Biochemist: The target is a STAS domain-containing protein from an uncultured Jatrophihabitans species, and the binder is an 80-residue minibinder.

Target sequence: MDLDIIEDADVDDRAVLLISGSVDLDSRDKLLAAGRESLGRDDVDGLILDLAGVSFVDSTGIGAFVELSRDAEDRDATFSIRNPSPRVQRLVELVGLADAWTASTDS

Starting binder: PPFPFSEEELKSEIREIVKENPGEFSVSKDSSKKEKARVLDKIFEELMESNLPKPLKSALAQFLLYLFYGNLDLFYFILN

Where do they meet?

Structural biologist: The target's site is mostly helical, with polar residues such as Asp58, Ser59 and Thr60 near a hydrophobic patch around Leu94 and Val95. The binder faces it with its second helix, which carries Asp41 and Phe44, and its third, which carries Ala61 and Tyr69. Every structure and outcome here is computed, and no binding has been measured.

Biochemist: Each step makes substitutions in the baseline, the best binder so far. Is K33E+I43L+Y69F likely to hurt the interaction?

Structural biologist: No, it is predicted to help, and it becomes the baseline. Binder Phe69 still lies against target Arg28 and Thr60, without tyrosine's hydrogen bond to the Thr60 backbone, so that hydroxyl seems dispensable. Binder Phe44 gains target Val95. However, Glu33 only grazes target Leu25, Leu43 makes no lasting contact, and binder Lys34 loses its salt bridge to target Asp26. The contacts don't clearly explain the gain.

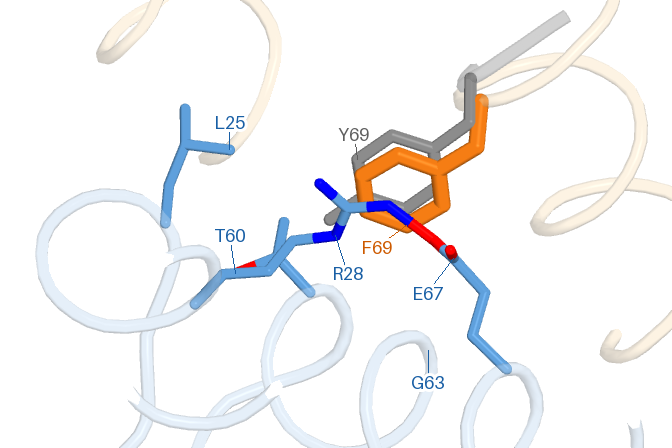
Y69F near target Arg28 and Thr60, with the old side chain gray, the new one orange and target residues blue. Dashes in these pictures mark polar contacts in a single prediction; the text counts only contacts that most of the models share.

Biochemist: I only want variants predicted to bind better. Does F44L+F68I+F69E qualify?

Structural biologist: It doesn't; predicted binding drops sharply. Binder Phe44 spans target Ser59, Leu94 and Val95, whereas leucine meets only Leu91. Ile68 keeps target Thr60 and adds Ser59, while Glu69 leaves Arg28 and Thr60 for a salt bridge with target Arg70. Ion pairs, here and elsewhere, apparently cannot replace the aromatic rings.

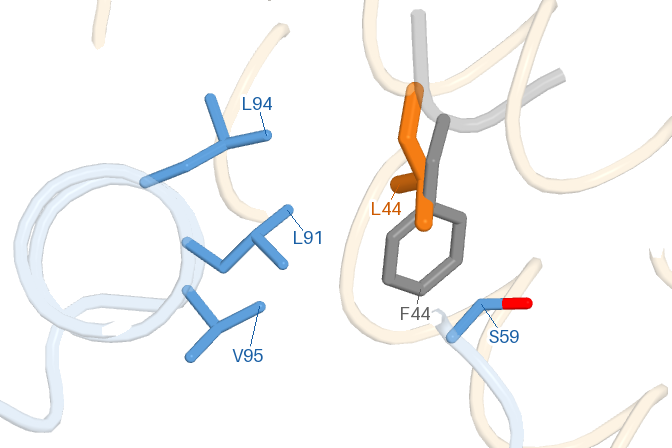
F44L beside target Ser59, Leu91, Leu94 and Val95.

Biochemist: Claim: E33D+D41W+F69Y is a better predicted binder than the baseline. Agree or disagree?

Structural biologist: Disagree; it comes out worse. Binder Asp41 hydrogen-bonds to both the side chain and backbone of target Ser59. Tryptophan spreads over target Asp58, Ser59, Arg87 and Leu91 but keeps only a backbone hydrogen bond, possibly a poor trade. Tyr69 hydrogen-bonds to target Arg28 and Thr60, and Asp33 remains marginal.

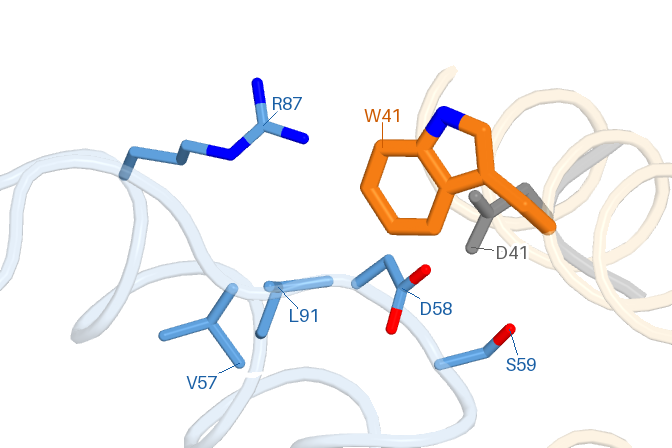
D41W among target Asp58, Ser59, Arg87 and Leu91.

Biochemist: Is complex formation favoured or disfavoured by F44L+L47K+K57E?

Structural biologist: Strongly disfavoured in the prediction, with no reliable placement of the binder. In the baseline, all three positions touch target Leu94, though Leu47 only lightly. Shrinking the ring and adding a charge beside that hydrophobic residue may be the problem.

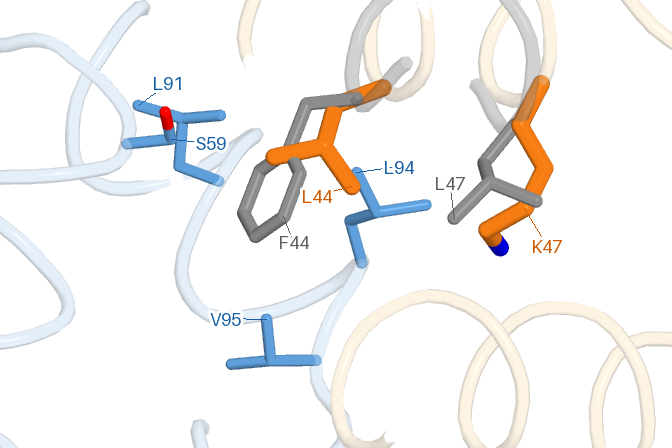
F44L and L47K with target Leu91, Leu94 and Val95.

Biochemist: Is E33R+M48E+S58A likely to weaken the interaction?

Structural biologist: No, predicted binding stays about the same, and the baseline stands. Arg33 rests against target Leu25, and Glu48 keeps target Leu94 while forming a salt bridge with Arg90. Binder Lys34 regains target Asp26. Binder Ala58 still touches target Val95 but lacks serine's hydrogen bonds to the Leu94 and Gly96 backbone. Gains and losses may cancel.

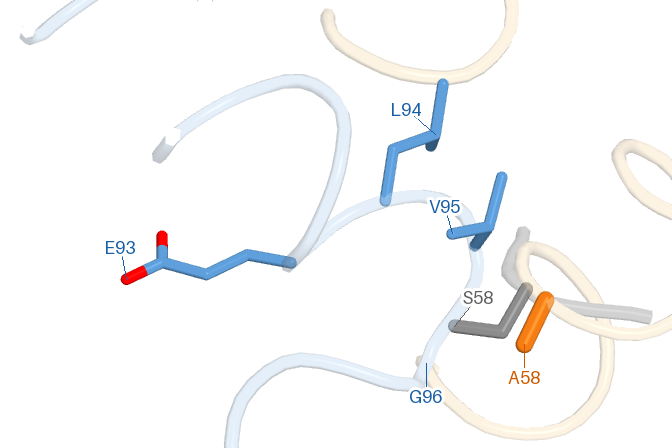
S58A next to target Leu94, Val95 and Gly96.

Biochemist: Does K34L+A37P+S58D make the cut for improved predicted binding?

Structural biologist: It doesn't; computed binding goes down. Leu34 loses a faint contact with target Asp26. Pro37 meets target Leu25 but may strain the binder's helix. The binder's new Asp58 lies against target Val95 and Gly96 without serine's hydrogen bonds, and a charge is probably less welcome there than a small neutral group.

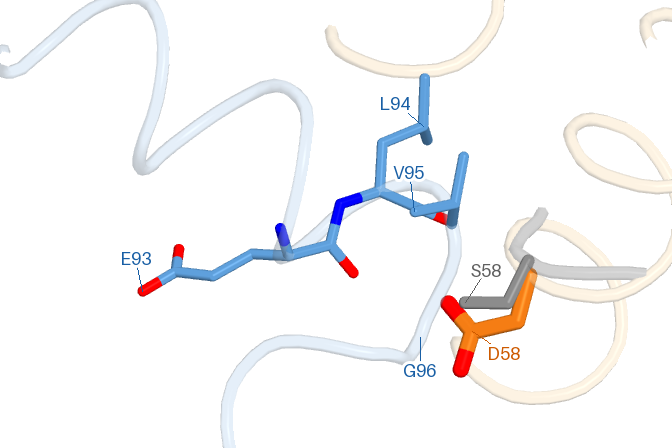
S58D next to target Leu94, Val95 and Gly96.

Biochemist: Claim: L40Q+D41L+E45K beats the baseline in the prediction. Agree?

Structural biologist: Disagree; it is far worse, and the complex is too uncertain to read. In the baseline, binder Leu40 leans on target Ser59 while Asp41 hydrogen-bonds to it. The variant reverses that nonpolar and polar pairing, which could undo both contacts. Binder Glu45 has no lasting contact to lose.

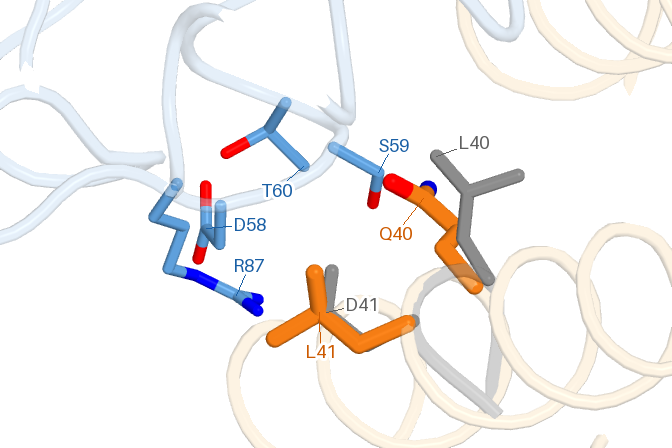
D41L and L40Q, laid onto the earlier design's pose, near target Asp58, Ser59 and Thr60.

Biochemist: Does L40H+D41Y+F44L favour or disfavour the complex?

Structural biologist: It is predicted to disfavour it. His40 hydrogen-bonds to target Ser59, while Tyr41 leaves Ser59 for target Phe56, Asp58, Leu91 and a hydrogen bond with Arg87. Leu44 touches target Leu91 and Leu94 but misses Ser59 and Val95, and binder Ser58 loses its hold. The new contacts seem not to repay the old.

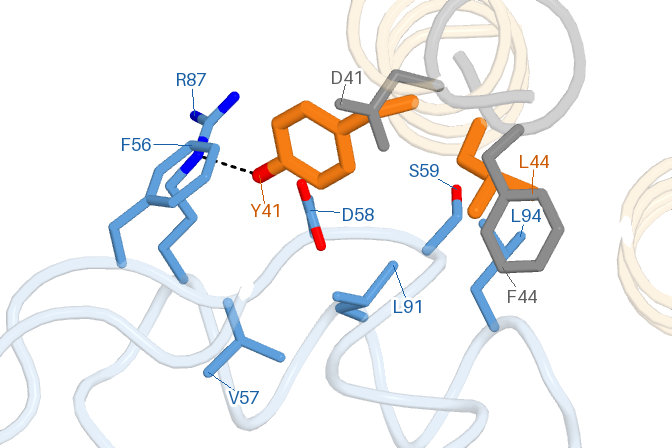
D41Y and F44L among target Phe56, Asp58, Ser59, Arg87, Leu91 and Leu94.

Biochemist: Would K34E+L47V+F69Q be expected to hurt?

Structural biologist: Yes, it is predicted to hurt badly. Glu34 brings a negative charge near target Asp26, which should repel it. Gln69 abandons target Arg28 and Thr60 for Glu67 and a hydrogen bond to the Gly63 backbone, so, like glutamate, it seems a poor stand-in for a ring. Val47 still just brushes target Leu94.

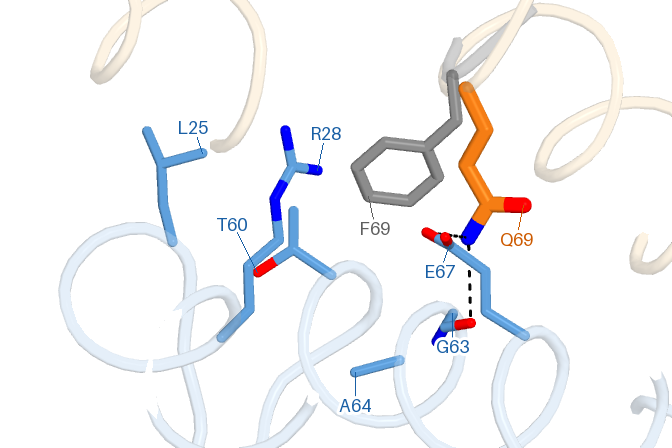
F69Q with target Arg28, Thr60, Gly63 and Glu67.

Biochemist: Does A37V+A61Q+L65W qualify as a predicted improvement?

Structural biologist: It doesn't; expected binding falls steeply, and no dependable complex emerges. In the baseline, binder Ala61 sits against target Leu94 and Val95, Leu65 against target Gly63, and Ala37 skims the region around target Leu25. All three grow, so crowding is plausible.

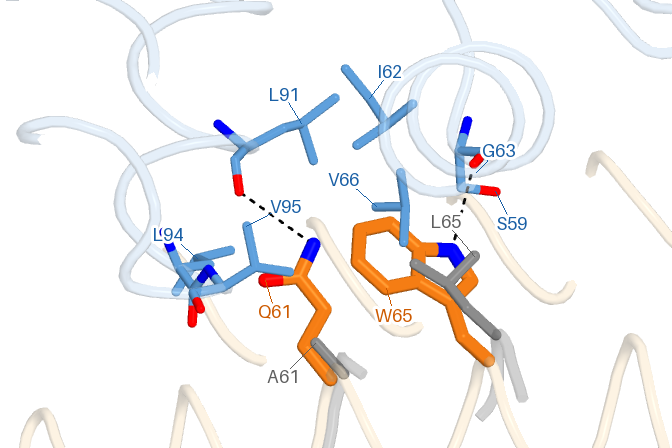
L65W and A61Q near target Gly63, Leu94 and Val95.

Biochemist: Claim: A37V+D41E+L65V is modelled to bind better. Agree or disagree?

Structural biologist: Disagree; it is modelled to bind worse. Val37 settles against target Leu25 and Thr60, and Val65 keeps target Gly63. Glu41 retains the hydrogen bonds to target Ser59 and adds a salt bridge with Arg87, while still sitting near the like charge of target Asp58. These contacts don't account for the decline.

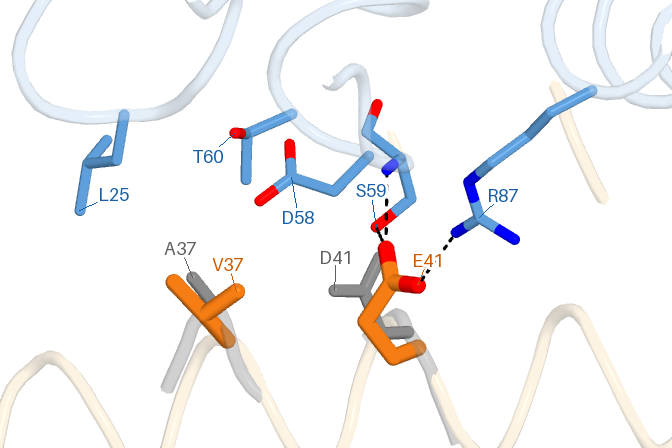
D41E and A37V with target Leu25, Asp58, Ser59, Thr60 and Arg87.

Biochemist: Is association favoured or disfavoured by L40F+D41I+L65G?

Structural biologist: Heavily disfavoured by the prediction, which cannot settle on a bound arrangement. Isoleucine's side chain cannot supply Asp41's hydrogen bonds to target Ser59, and Phe40 adds bulk beside it. Glycine removes the side chain covering target Gly63 and may loosen the binder's third helix.

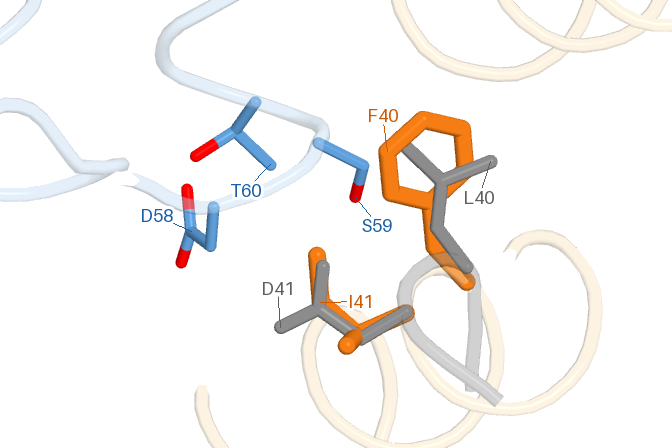
D41I and L40F, laid onto the earlier design's pose, beside target Asp58, Ser59 and Thr60.

Biochemist: Is L40S+F44N+Q62F likely to harm the interaction?

Structural biologist: Yes, predicted binding is far weaker, with no trustworthy pose. Small polar residues replace binder Leu40 and Phe44, probably uncovering target Ser59, Leu94 and Val95. Phenylalanine also lacks the amide with which binder Gln62 can hydrogen-bond to the target's Val95 backbone.

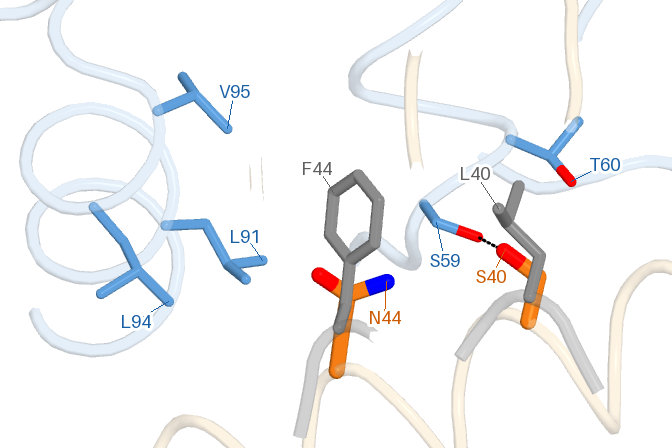
F44N and L40S with target Ser59, Leu94 and Val95.

Biochemist: Does E33W+D41S+F68T meet the bar of better predicted binding?

Structural biologist: It doesn't; the prediction is much worse. Trp33 reaches target Leu25 and Thr68 keeps target Thr60, but Ser41 hydrogen-bonds to target Asp58 instead of Ser59. Binder Leu40 also lets go of target Ser59, and Phe44 of target Leu94. Peripheral contact apparently cannot rescue a loosened centre.

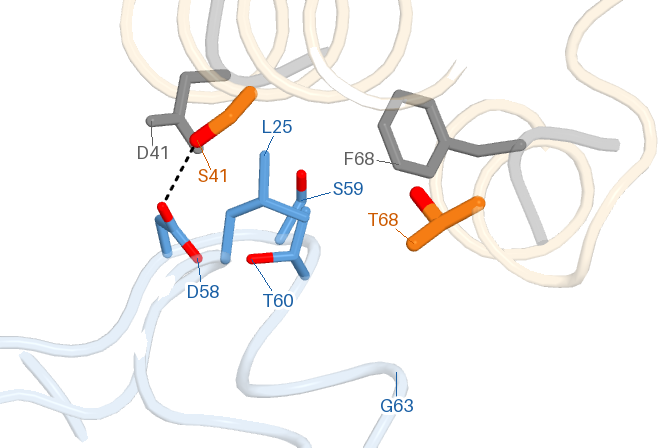
D41S and F68T near target Asp58, Ser59 and Thr60.

Biochemist: Claim: A37I+D41N+A61G improves on the baseline's predicted binding. Agree?

Structural biologist: Disagree; it falls far short. Asn41 keeps the hydrogen bonds to target Ser59 and replaces the like-charge encounter with a hydrogen bond to target Asp58, which looks helpful. But Gly61 loses target Leu94 and hardly reaches Val95. Ile37 presses against target Leu25 and Thr60, perhaps displacing binder Phe68, which loses Thr60.

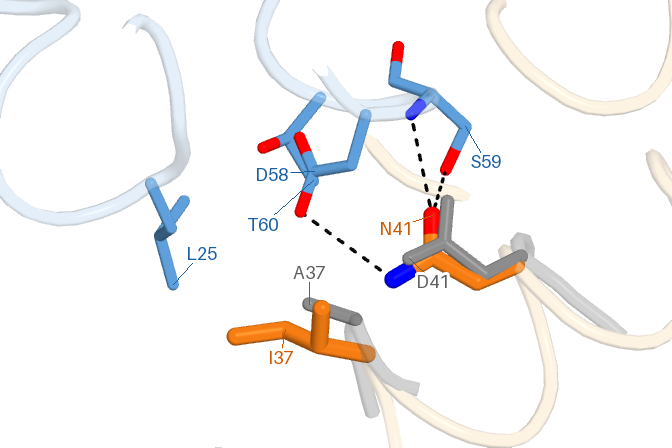
D41N and A37I with target Leu25, Asp58, Ser59 and Thr60.

Biochemist: Is the complex favoured or disfavoured by D41N+L47P+A61D?

Structural biologist: Strongly disfavoured in the model, and the binder's position is unresolved. Pro47 could disrupt the binder's second helix, and Asp61 would put a charge against target Leu94 and Val95. Either could mask whatever Asn41 does.

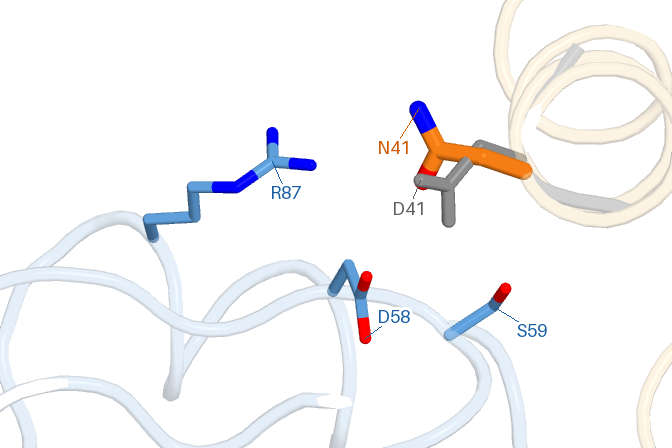
D41N, laid onto the earlier design's pose, near target Asp58, Ser59 and Arg87.

Biochemist: Is F44W+M48E+S58A likely to hurt the interaction?

Structural biologist: No, it is predicted to help, and it becomes the baseline. Trp44 keeps phenylalanine's contacts with target Ser59, Leu94 and Val95 and extends to target Ile62 and Leu91. Glu48 trades target Leu94 for a salt bridge with Arg90, and binder Ala58 keeps target Val95 without serine's hydrogen bonds. Binder Lys34 regains target Asp26, and Phe69 adds target Leu25. M48E+S58A changed little alongside E33R, which hints that the larger ring fills the hydrophobic patch better, though no variant isolates it.

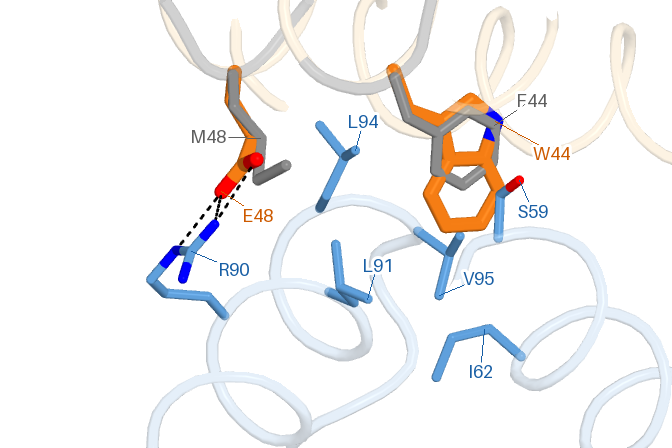
F44W and M48E among target Ser59, Ile62, Arg90, Leu91, Leu94 and Val95.

Biochemist: Does D41S+L47F+F69L qualify as a predicted gain over that baseline?

Structural biologist: It doesn't; computed binding drops greatly, leaving no credible pose. Serine may again be too short to hold target Ser59. Leu69 removes the ring lying across target Leu25, Arg28 and Thr60, and Phe47 adds bulk near target Leu94.

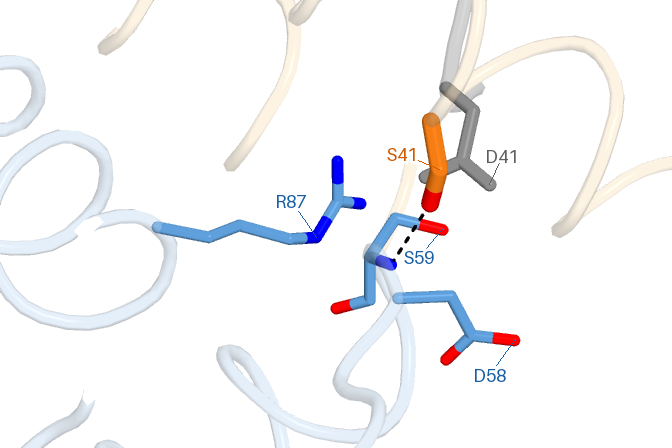
D41S beside target Asp58, Ser59 and Arg87.

Biochemist: Claim: D41N+L47T+A58D is the better predicted binder. Agree or disagree?

Structural biologist: Disagree; it comes out far worse. Asn41 again hydrogen-bonds to target Asp58 and Ser59, and Thr47 stays at the fringe of target Leu94. Binder Asp58 once more brings a charge against target Val95 and Gly96, while binder Lys57 loses target Leu94 and Phe69 loses target Leu25. That charge is a suspect, but asparagine is not cleared.

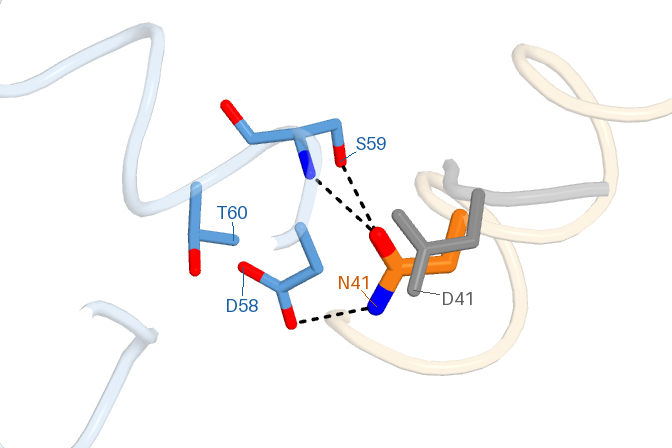
D41N beside target Asp58, Ser59 and Thr60.

Biochemist: Which design is best overall?

Structural biologist: The one carrying K33E+I43L+Y69F and F44W+M48E+S58A. It is predicted to bind far better than the start, with a confidently modelled interface.

Final binder: PPFPFSEEELKSEIREIVKENPGEFSVSKDSSEKEKARVLDKLWEELEESNLPKPLKAALAQFLLYLFFGNLDLFYFILN

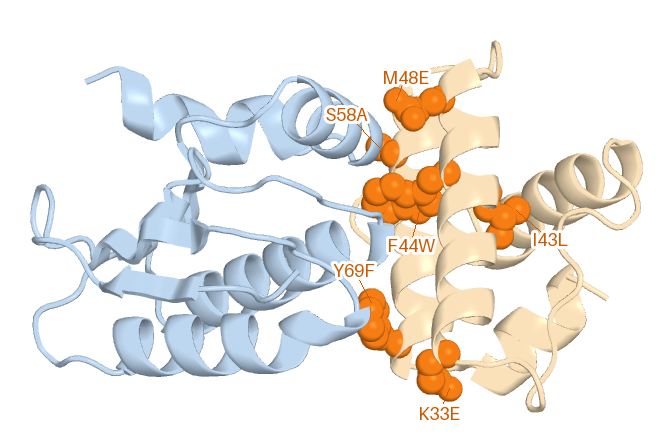
The final complex, with the target pale blue, the binder pale orange and side chains that differ from the start as orange spheres.

Biochemist: What does this target want from a binder?

Structural biologist: The substitutions come in groups, so each preference is an inference. The predictions favour a large aromatic at binder position 44, with tryptophan covering target Ile62, Leu91, Leu94 and Val95. Around it they favour alanine at binder position 61, a small neutral residue at 58, and Lys57 and Gln62 along the target's Leu94 and Val95.

At target Ser59, they favour binder Leu40 for packing and Asp41 for hydrogen bonds. Despite the neighbouring target Asp58, every variant replacing Asp41 fares worse. Binder Leu65 covers target Gly63, and the rings of Phe68 and Phe69 lie over target Leu25 and Thr60. Salt bridges from binder Lys34 to target Asp26 and from Glu48 to target Arg90 appear to play a supporting role.

The predictions argue against shrinking the binder's aromatic residues, enlarging Ala37, putting aspartate against target Val95, or introducing proline or glycine into the contacting helices.